Side-chain replacements in a nanobody directed at a cupin type-2 domain-containing protein

A histidine set among hydrophobic side chains marks a pocket in the target, a cupin type-2 domain-containing protein, and the starting nanobody reaches it with a CDR3 tryptophan. All structures, and all gains, losses and neutral effects reported here, are computed rather than measured.

Target sequence: MDKGFSKDLSELMQFPTEGIFSTVLAKDEGYNYTLMCLAAGTNIDEHTSTKTGVVQVLKGKGIFRLFDKDIEMKEGTFIFMPANAPHSLHADEDLAILLCLTK

Starting binder sequence: EVQLVESGGGLVQPGGSLRLSCAASGRTISDDAMAWYRQAPGKGRELVAGIPSKRFLAYADSVKGRFTISRDNAKNTLYLQMNSLRPEDTAVYYCAAAAPGKSVGWGVDEDDYDYWGQGTLVTVSS

Computed backbone of the complex, before any changes:
């Protein structure tokens, strides 16, 4: 039986000088929860996923494009991505997000 | 098309080290999204470490600090250096690659990887 766990995500944040450093926190057949730390100026290119997703901004600022709309990312921003929705993001400063993908 | 062949698995004592290799043939992998996944008995496949794109690294929290993914473009080979091995690291380890030029987006979804090796068994036991 999986007993669960807790983690302080602020202690896990690790920003590279450039690019992205990700830490997979929990994964099973139906879900994937990942902490992602993007250095300022980094992009994740437009793509789709067959899974629904949540992006929760923990720290920093950026722009998230969902379909053809731009959403300001700042601490506290919550983004829901339906399955197959085209999306991308750009980090304006060091940006930490919690990514939650679910089937 | 690409073929991926893992090697370097074996039996090792707790605290030991192994280096896994994934030799790629059929195409150059220098710019491709690549990852190591593992599957323990009775469990699903989980990401161990990945290079979803240049300057993008992903690790499972359970291996962070102990395992290091790297790529040698001259040898067309992906590596996984595994240090401080524990019994819970026992699994079949798989090399995975995305189709050429494909963006894997977040880089942590096994469904975004198109080519898989046959796997190499790592057993960590006293």

Numbering is sequential along each chain and follows no antibody scheme. Binder W106 hydrogen-bonds to that histidine, target H87, amid target residues including M36, I44, L89, I97 and L99. CDR2 pairs backbone to backbone with the target strand around I20 and S22. Binder D109 and D111 form salt bridges with target K51, and binder E110 with target K27.

(1) The W106L variant's predicted affinity stays about level with that of the starting design, which is retained. Leucine touches target M36, L38 and I44 but gives up the H87 hydrogen bond and most of the pocket lining. The binder also shifts, and new CDR2 contacts with target G19, I20 and I44 may offset the loss.

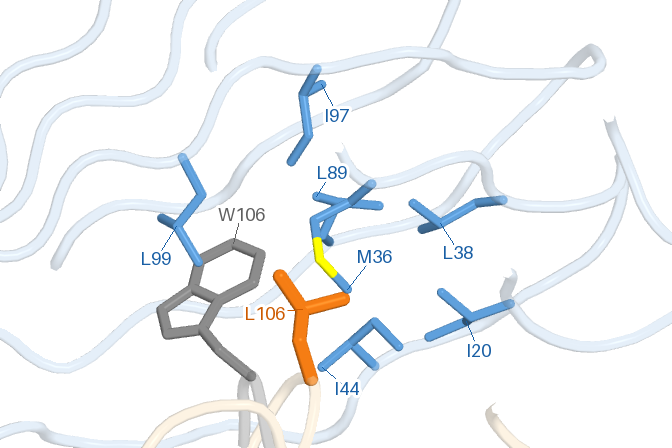
W106L beside target M36, L38 and I44, with the old side chain gray, the new one orange and target residues blue. Only one of the repeated predictions is pictured each time, with dashes for its possible hydrogen bonds; the discussion ignores those that don't recur across predictions.

(2) The binder is altered by F56M and A58Y in CDR2. Its modelled grip is greatly loosened, and both are dropped. Methionine keeps target I20 and exchanges M36 for T42 and I44, while tyrosine leans on I20 where alanine only grazed S22. Binder R55 loses its salt bridge to target E18. Tyrosine may be too bulky beside the paired strands, but neither replacement is tested alone.

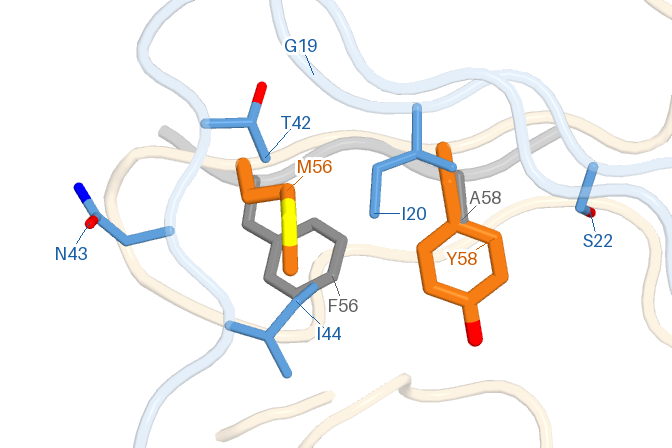
F56M and A58Y near target I20, S22, T42 and I44, with the old binder laid onto the new pose.

(3) Predicted affinity for the variant with L57P and W106F goes up, making it the best design so far. In CDR2, proline keeps a backbone hydrogen bond to target I20 and meets E18, but loses the bond to S22. Phenylalanine cannot hydrogen-bond to target H87, yet stays against M36, I44, L89, I97 and L99 as the binder shifts. Proline may stiffen CDR2, or the smaller ring may seat more easily; their effects are not separated.

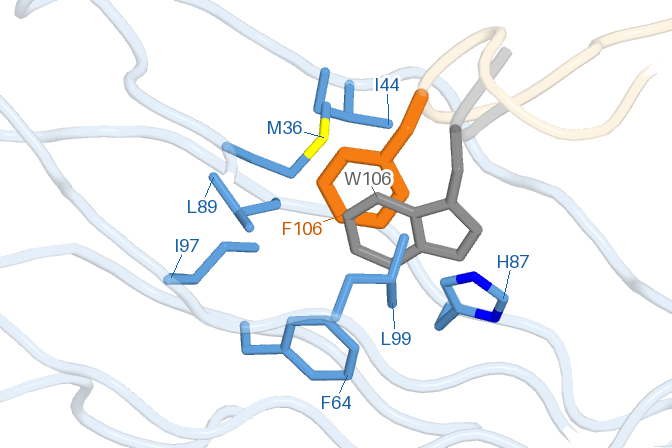
W106F among target M36, I44, H87, L89, I97 and L99.

(4) The A58I variant's computed affinity rises above that of the best design so far, and the replacement is carried forward. Alanine at this CDR2 position scarcely reaches target I20, whereas isoleucine rests against both I20 and S22. Its branched side chain suits a strand and probably fills space that alanine leaves open.

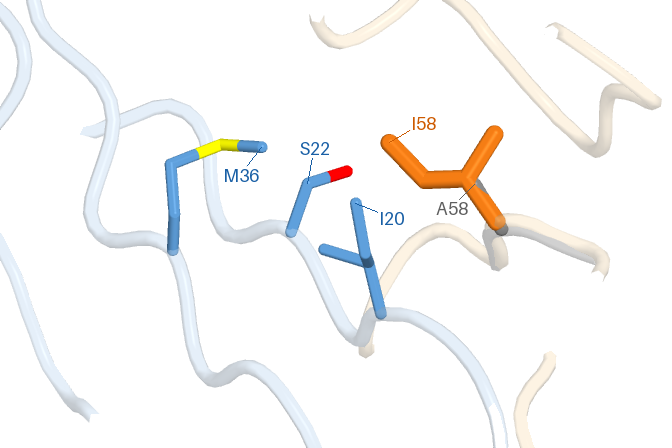
A58I with target I20, S22 and M36.

(5) The binder is altered by E110V in CDR3. Its predicted hold is weakened, so glutamate stays. The salt bridge to target K27 disappears, and valine finds no lasting partner. Binder V108 also loses its backbone hydrogen bond to target N32, suggesting that the charge pair helps position this stretch of the loop.

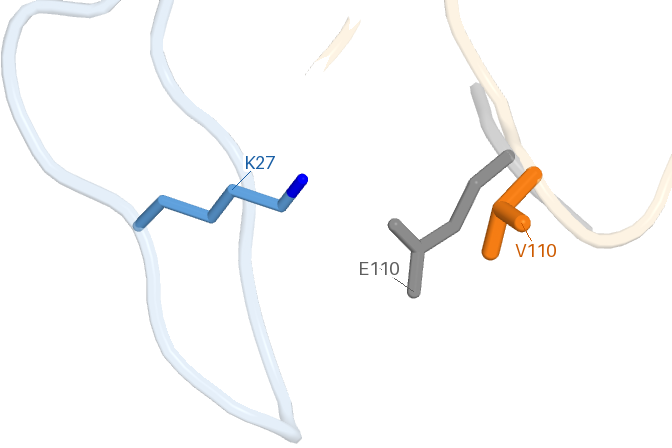
E110V with target K27.

(6) Predicted affinity for the F56W variant stays about the same, and it is not adopted. Phenylalanine lies against target G19, I20, T42 and I44. Tryptophan keeps G19 and T42 but trades the isoleucines for N43, hydrogen-bonding to its backbone. The polar gain may balance the hydrophobic loss.

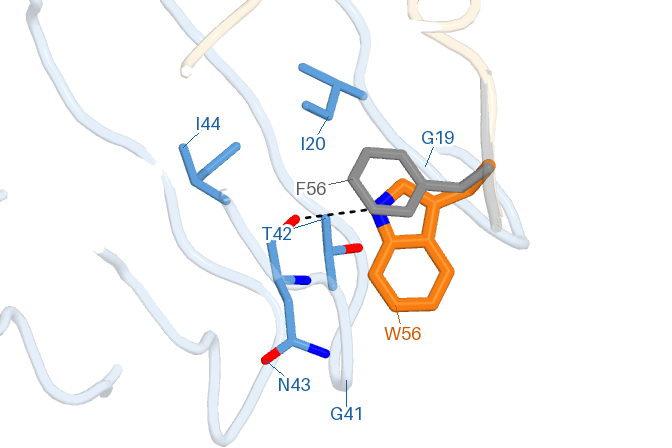
F56W with target G19, I20, T42, N43 and I44.

(7) The V104P variant's affinity is expected to stay level with that of the best design so far, which keeps valine. Either side chain at this CDR3 position only brushes target H47. Elsewhere, binder D112 gains contact with H47 while binder S103 loses a hydrogen bond to target E46, and such exchanges may cancel.

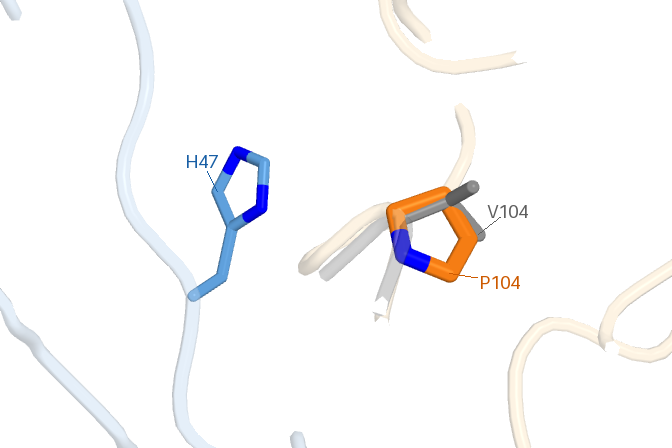
V104P with target H47.

(8) The binder is altered by R55K in CDR2. Its modelled grip remains much as it was, and arginine is retained. Arginine by now makes only glancing contact with target E18 and N43, whereas lysine forms a salt bridge with D45. An exposed charge pair may do little more than repay the cost of displacing water.

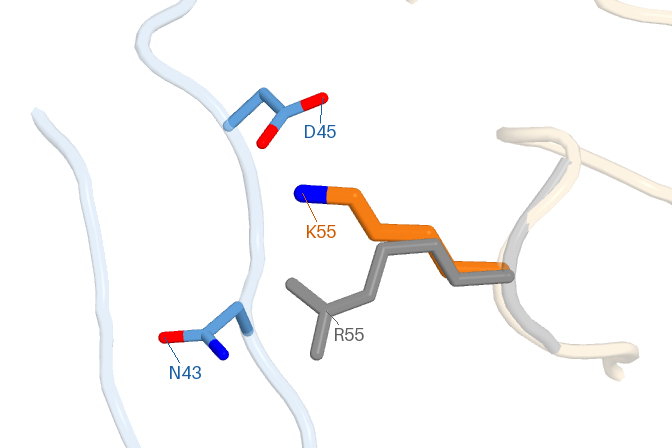
R55K with target N43 and D45.

(9) Predicted affinity for the I58N variant is essentially unchanged, so isoleucine stays. Asparagine still lies against target I20 and replaces the nonpolar contact with S22 by a hydrogen bond. A medium-sized side chain that reaches both residues therefore seems to matter more than hydrophobicity itself.

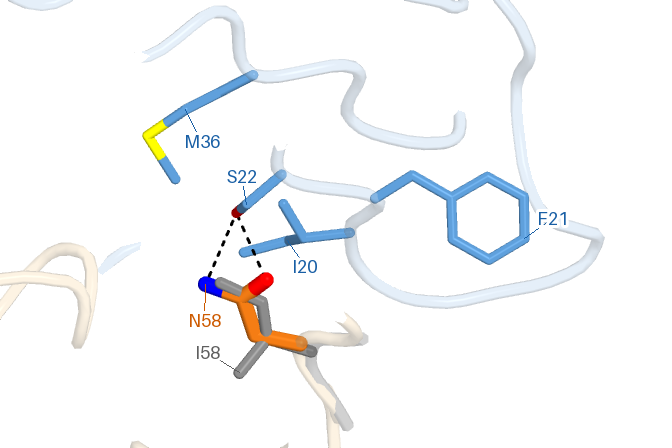
I58N with target I20, F21, S22 and M36.

(10) The F56Y variant's computed affinity roughly matches that of the best design so far, and it is set aside. Tyrosine covers target G19 and T42 but leaves I20 and I44, and its hydroxyl adds no hydrogen bond. As with tryptophan, contact with those isoleucines appears dispensable from this position.

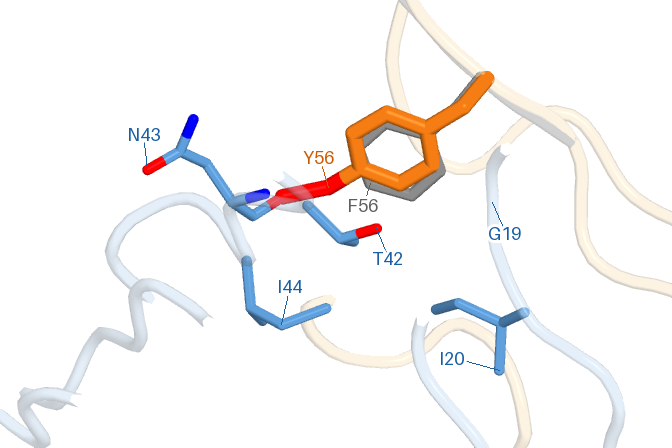
F56Y with target G19, I20, T42 and I44.

(11) The binder is altered by S103M in CDR3. Its predicted hold is about as before, and serine is kept. Serine hydrogen-bonds to the backbone of target E46 and, through its own backbone, to H47. Methionine loses these bonds but lies along target D45 and H47, which may compensate.

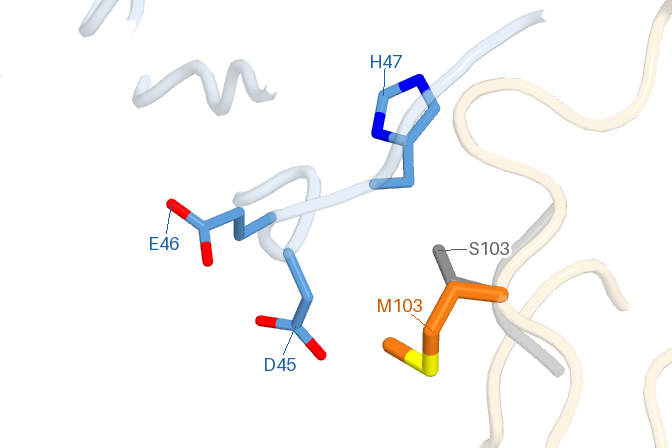
S103M with target D45, E46 and H47.

(12) Predicted affinity for the P52I variant goes up, and it becomes the best design so far. Proline at this CDR2 position has no stable contact, and isoleucine only skims target I20 and I44. The larger change is next door, where binder S53 now meets target D45 and hydrogen-bonds to the backbone of N43 and D45, although binder F56 leaves I20 and I44. Removing the proline ring probably lets CDR2 settle against this segment.

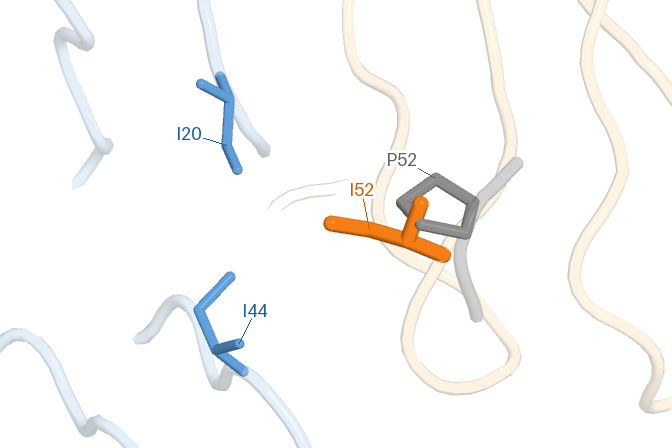
P52I with target I20 and I44.

(13) The S103Y variant's predicted affinity sinks below that of the best design so far, and it is discarded. Serine at this stage hydrogen-bonds to the backbone of both target D45 and E46. Tyrosine touches those residues and keeps the main-chain bond to H47, but loses the bonds to D45 and E46. Its rigid ring presumably holds the hydroxyl too far out, and may adapt less readily than methionine.

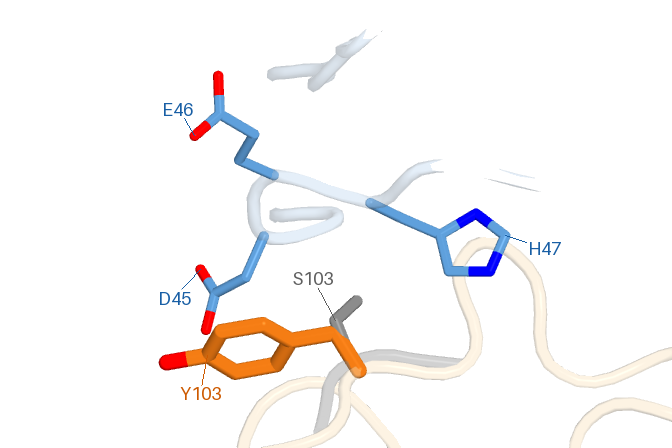
S103Y with target D45, E46 and H47.

(14) The binder is altered by S53I in CDR2 and G105Y in CDR3. Its modelled grip is sharply loosened, and neither is kept. Isoleucine touches target I44 and D45 but cannot make serine's hydrogen bonds to the N43 and D45 backbone. Tyrosine preserves glycine's backbone bond to target H47 and adds contact with I44, H47 and H87, while binder S103 and D112 lose bonds to target D45 and H47, respectively. The added bulk seems a poor exchange for this polar network, though either replacement could be responsible.

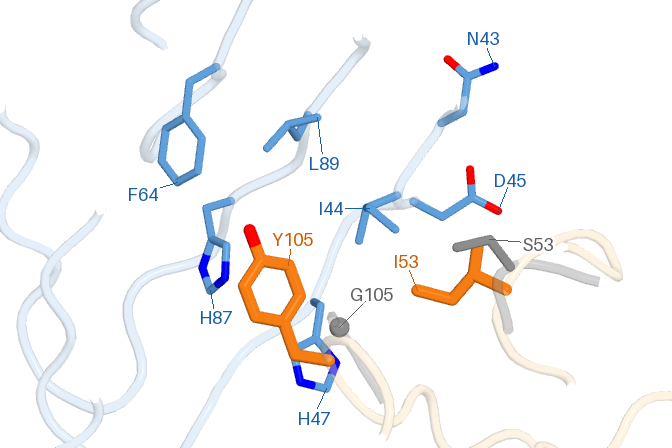
S53I and G105Y with target N43, I44, D45, H47 and H87.

(15) Predicted affinity for the variant with S53D and S103R goes down, so both serines remain. Aspartate loses the bond to target N43 and brings a negative charge close to D45. Arginine forms a salt bridge with D45 but gives up serine's hydrogen bonds, and binder G105 and D112 lose theirs to target H47. Repulsion and lost bonds are both plausible causes.

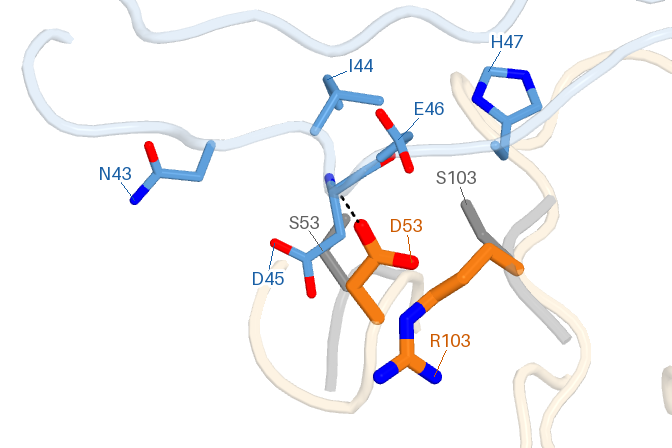
S53D and S103R with target N43, D45, E46 and H47.

(16) The F56L variant's affinity is predicted to stay near that of the best design so far, which keeps phenylalanine. The ring now spans target G19, G41, T42 and N43, while leucine reaches only G19 and T42. Binder S53 switches from backbone bonds to a bond with the side chain of target D45. An aromatic ring thus appears optional here.

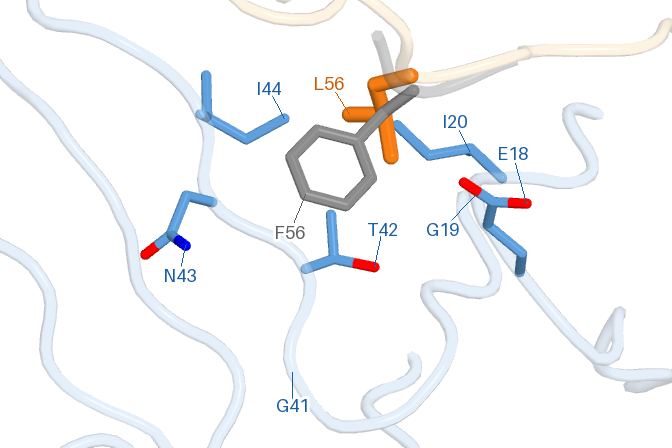
F56L with target G19, G41, T42 and N43.

(17) The binder is altered by F106D. Its predicted hold becomes far weaker, and phenylalanine stays. Aspartate retains only target M36, leaving I44, L89, I97 and L99, and binder S103 loses hydrogen bonds to target E46 and H47. Because leucine is tolerated in the starting design despite reduced contact, the likely cost is placing a charge in a hydrophobic pocket.

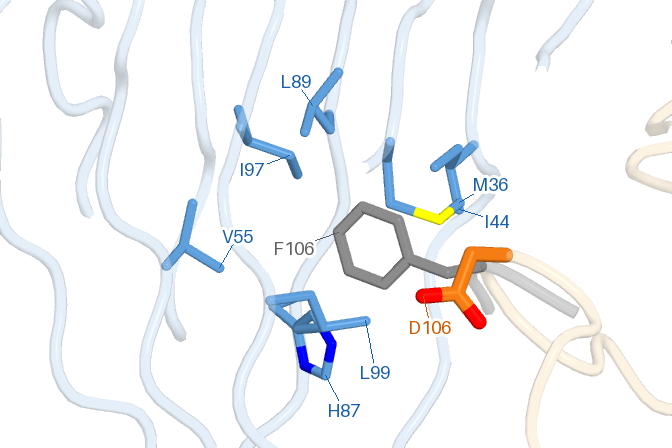
F106D among target M36, I44, L89, I97 and L99.

(18) Predicted affinity for the D109W variant goes down, and it is not carried forward. Tryptophan at this CDR3 position spreads over target Y31, N32, K51, L101 and K103, but aspartate's salt bridge to K51 is gone, as is the bond from binder D112 to target H47. Beside these lysines, a negative charge appears to be worth more than broader contact.

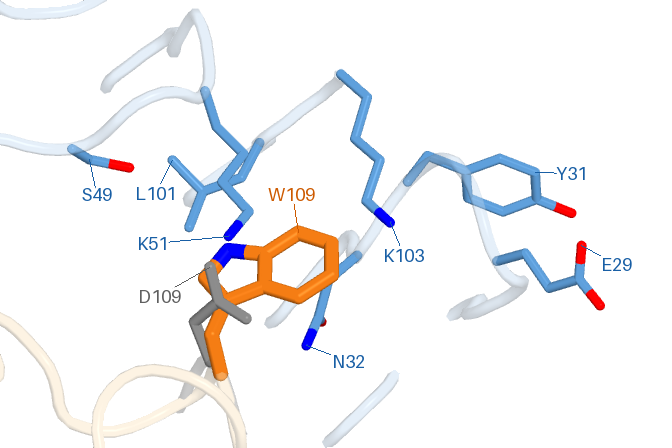
D109W with target Y31, N32, K51, L101 and K103.

The best design overall is variant 12, which carries P52I, L57P, A58I and W106F. Its predicted binding is far better than that of the starting design, and its interface is modelled with confidence.

Final binder sequence: EVQLVESGGGLVQPGGSLRLSCAASGRTISDDAMAWYRQAPGKGRELVAGIISKRFPIYADSVKGRFTISRDNAKNTLYLQMNSLRPEDTAVYYCAAAAPGKSVGFGVDEDDYDYWGQGTLVTVSS

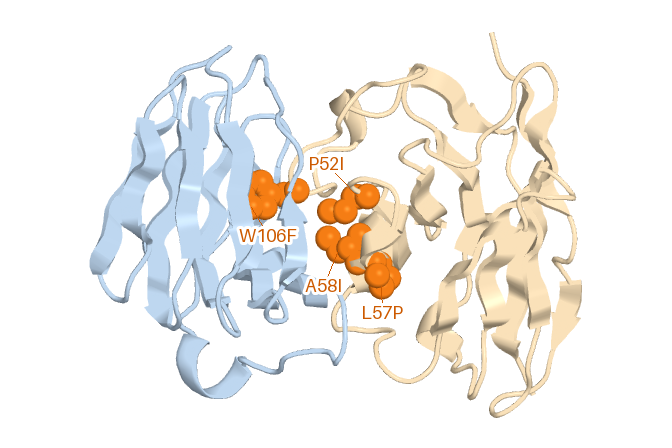
The final complex, with the target pale blue, the binder pale orange and side chains that differ from the start as orange spheres.

The predictions favor a binder that combines a hydrophobic anchor, strand pairing and well-placed polar groups. Binder position 106 needs a nonpolar side chain for the pocket lined by target M36, I44, L89, I97 and L99; the best design uses phenylalanine, introduced together with P57. The backbones of binder P57, Y59 and D61 pair with target I20 and S22, supported by a medium-sized residue, isoleucine or asparagine, at 58. Isoleucine is preferred to proline at 52, while 56 accepts aromatics or leucine.

Small binder residues S53, S103 and G105 suit the target segment from N43 to H47, and acidic residues at 109 to 111 complement target K51 and K27. The predictions disfavor aspartate in the pocket, hydrophobic replacements for D109 or E110, and tyrosine at 103, as well as the pairs F56M with A58Y, S53I with G105Y, and S53D with S103R. On this target, extra contact that costs a salt bridge or the serine hydrogen bonds in CDR3 is not predicted to pay.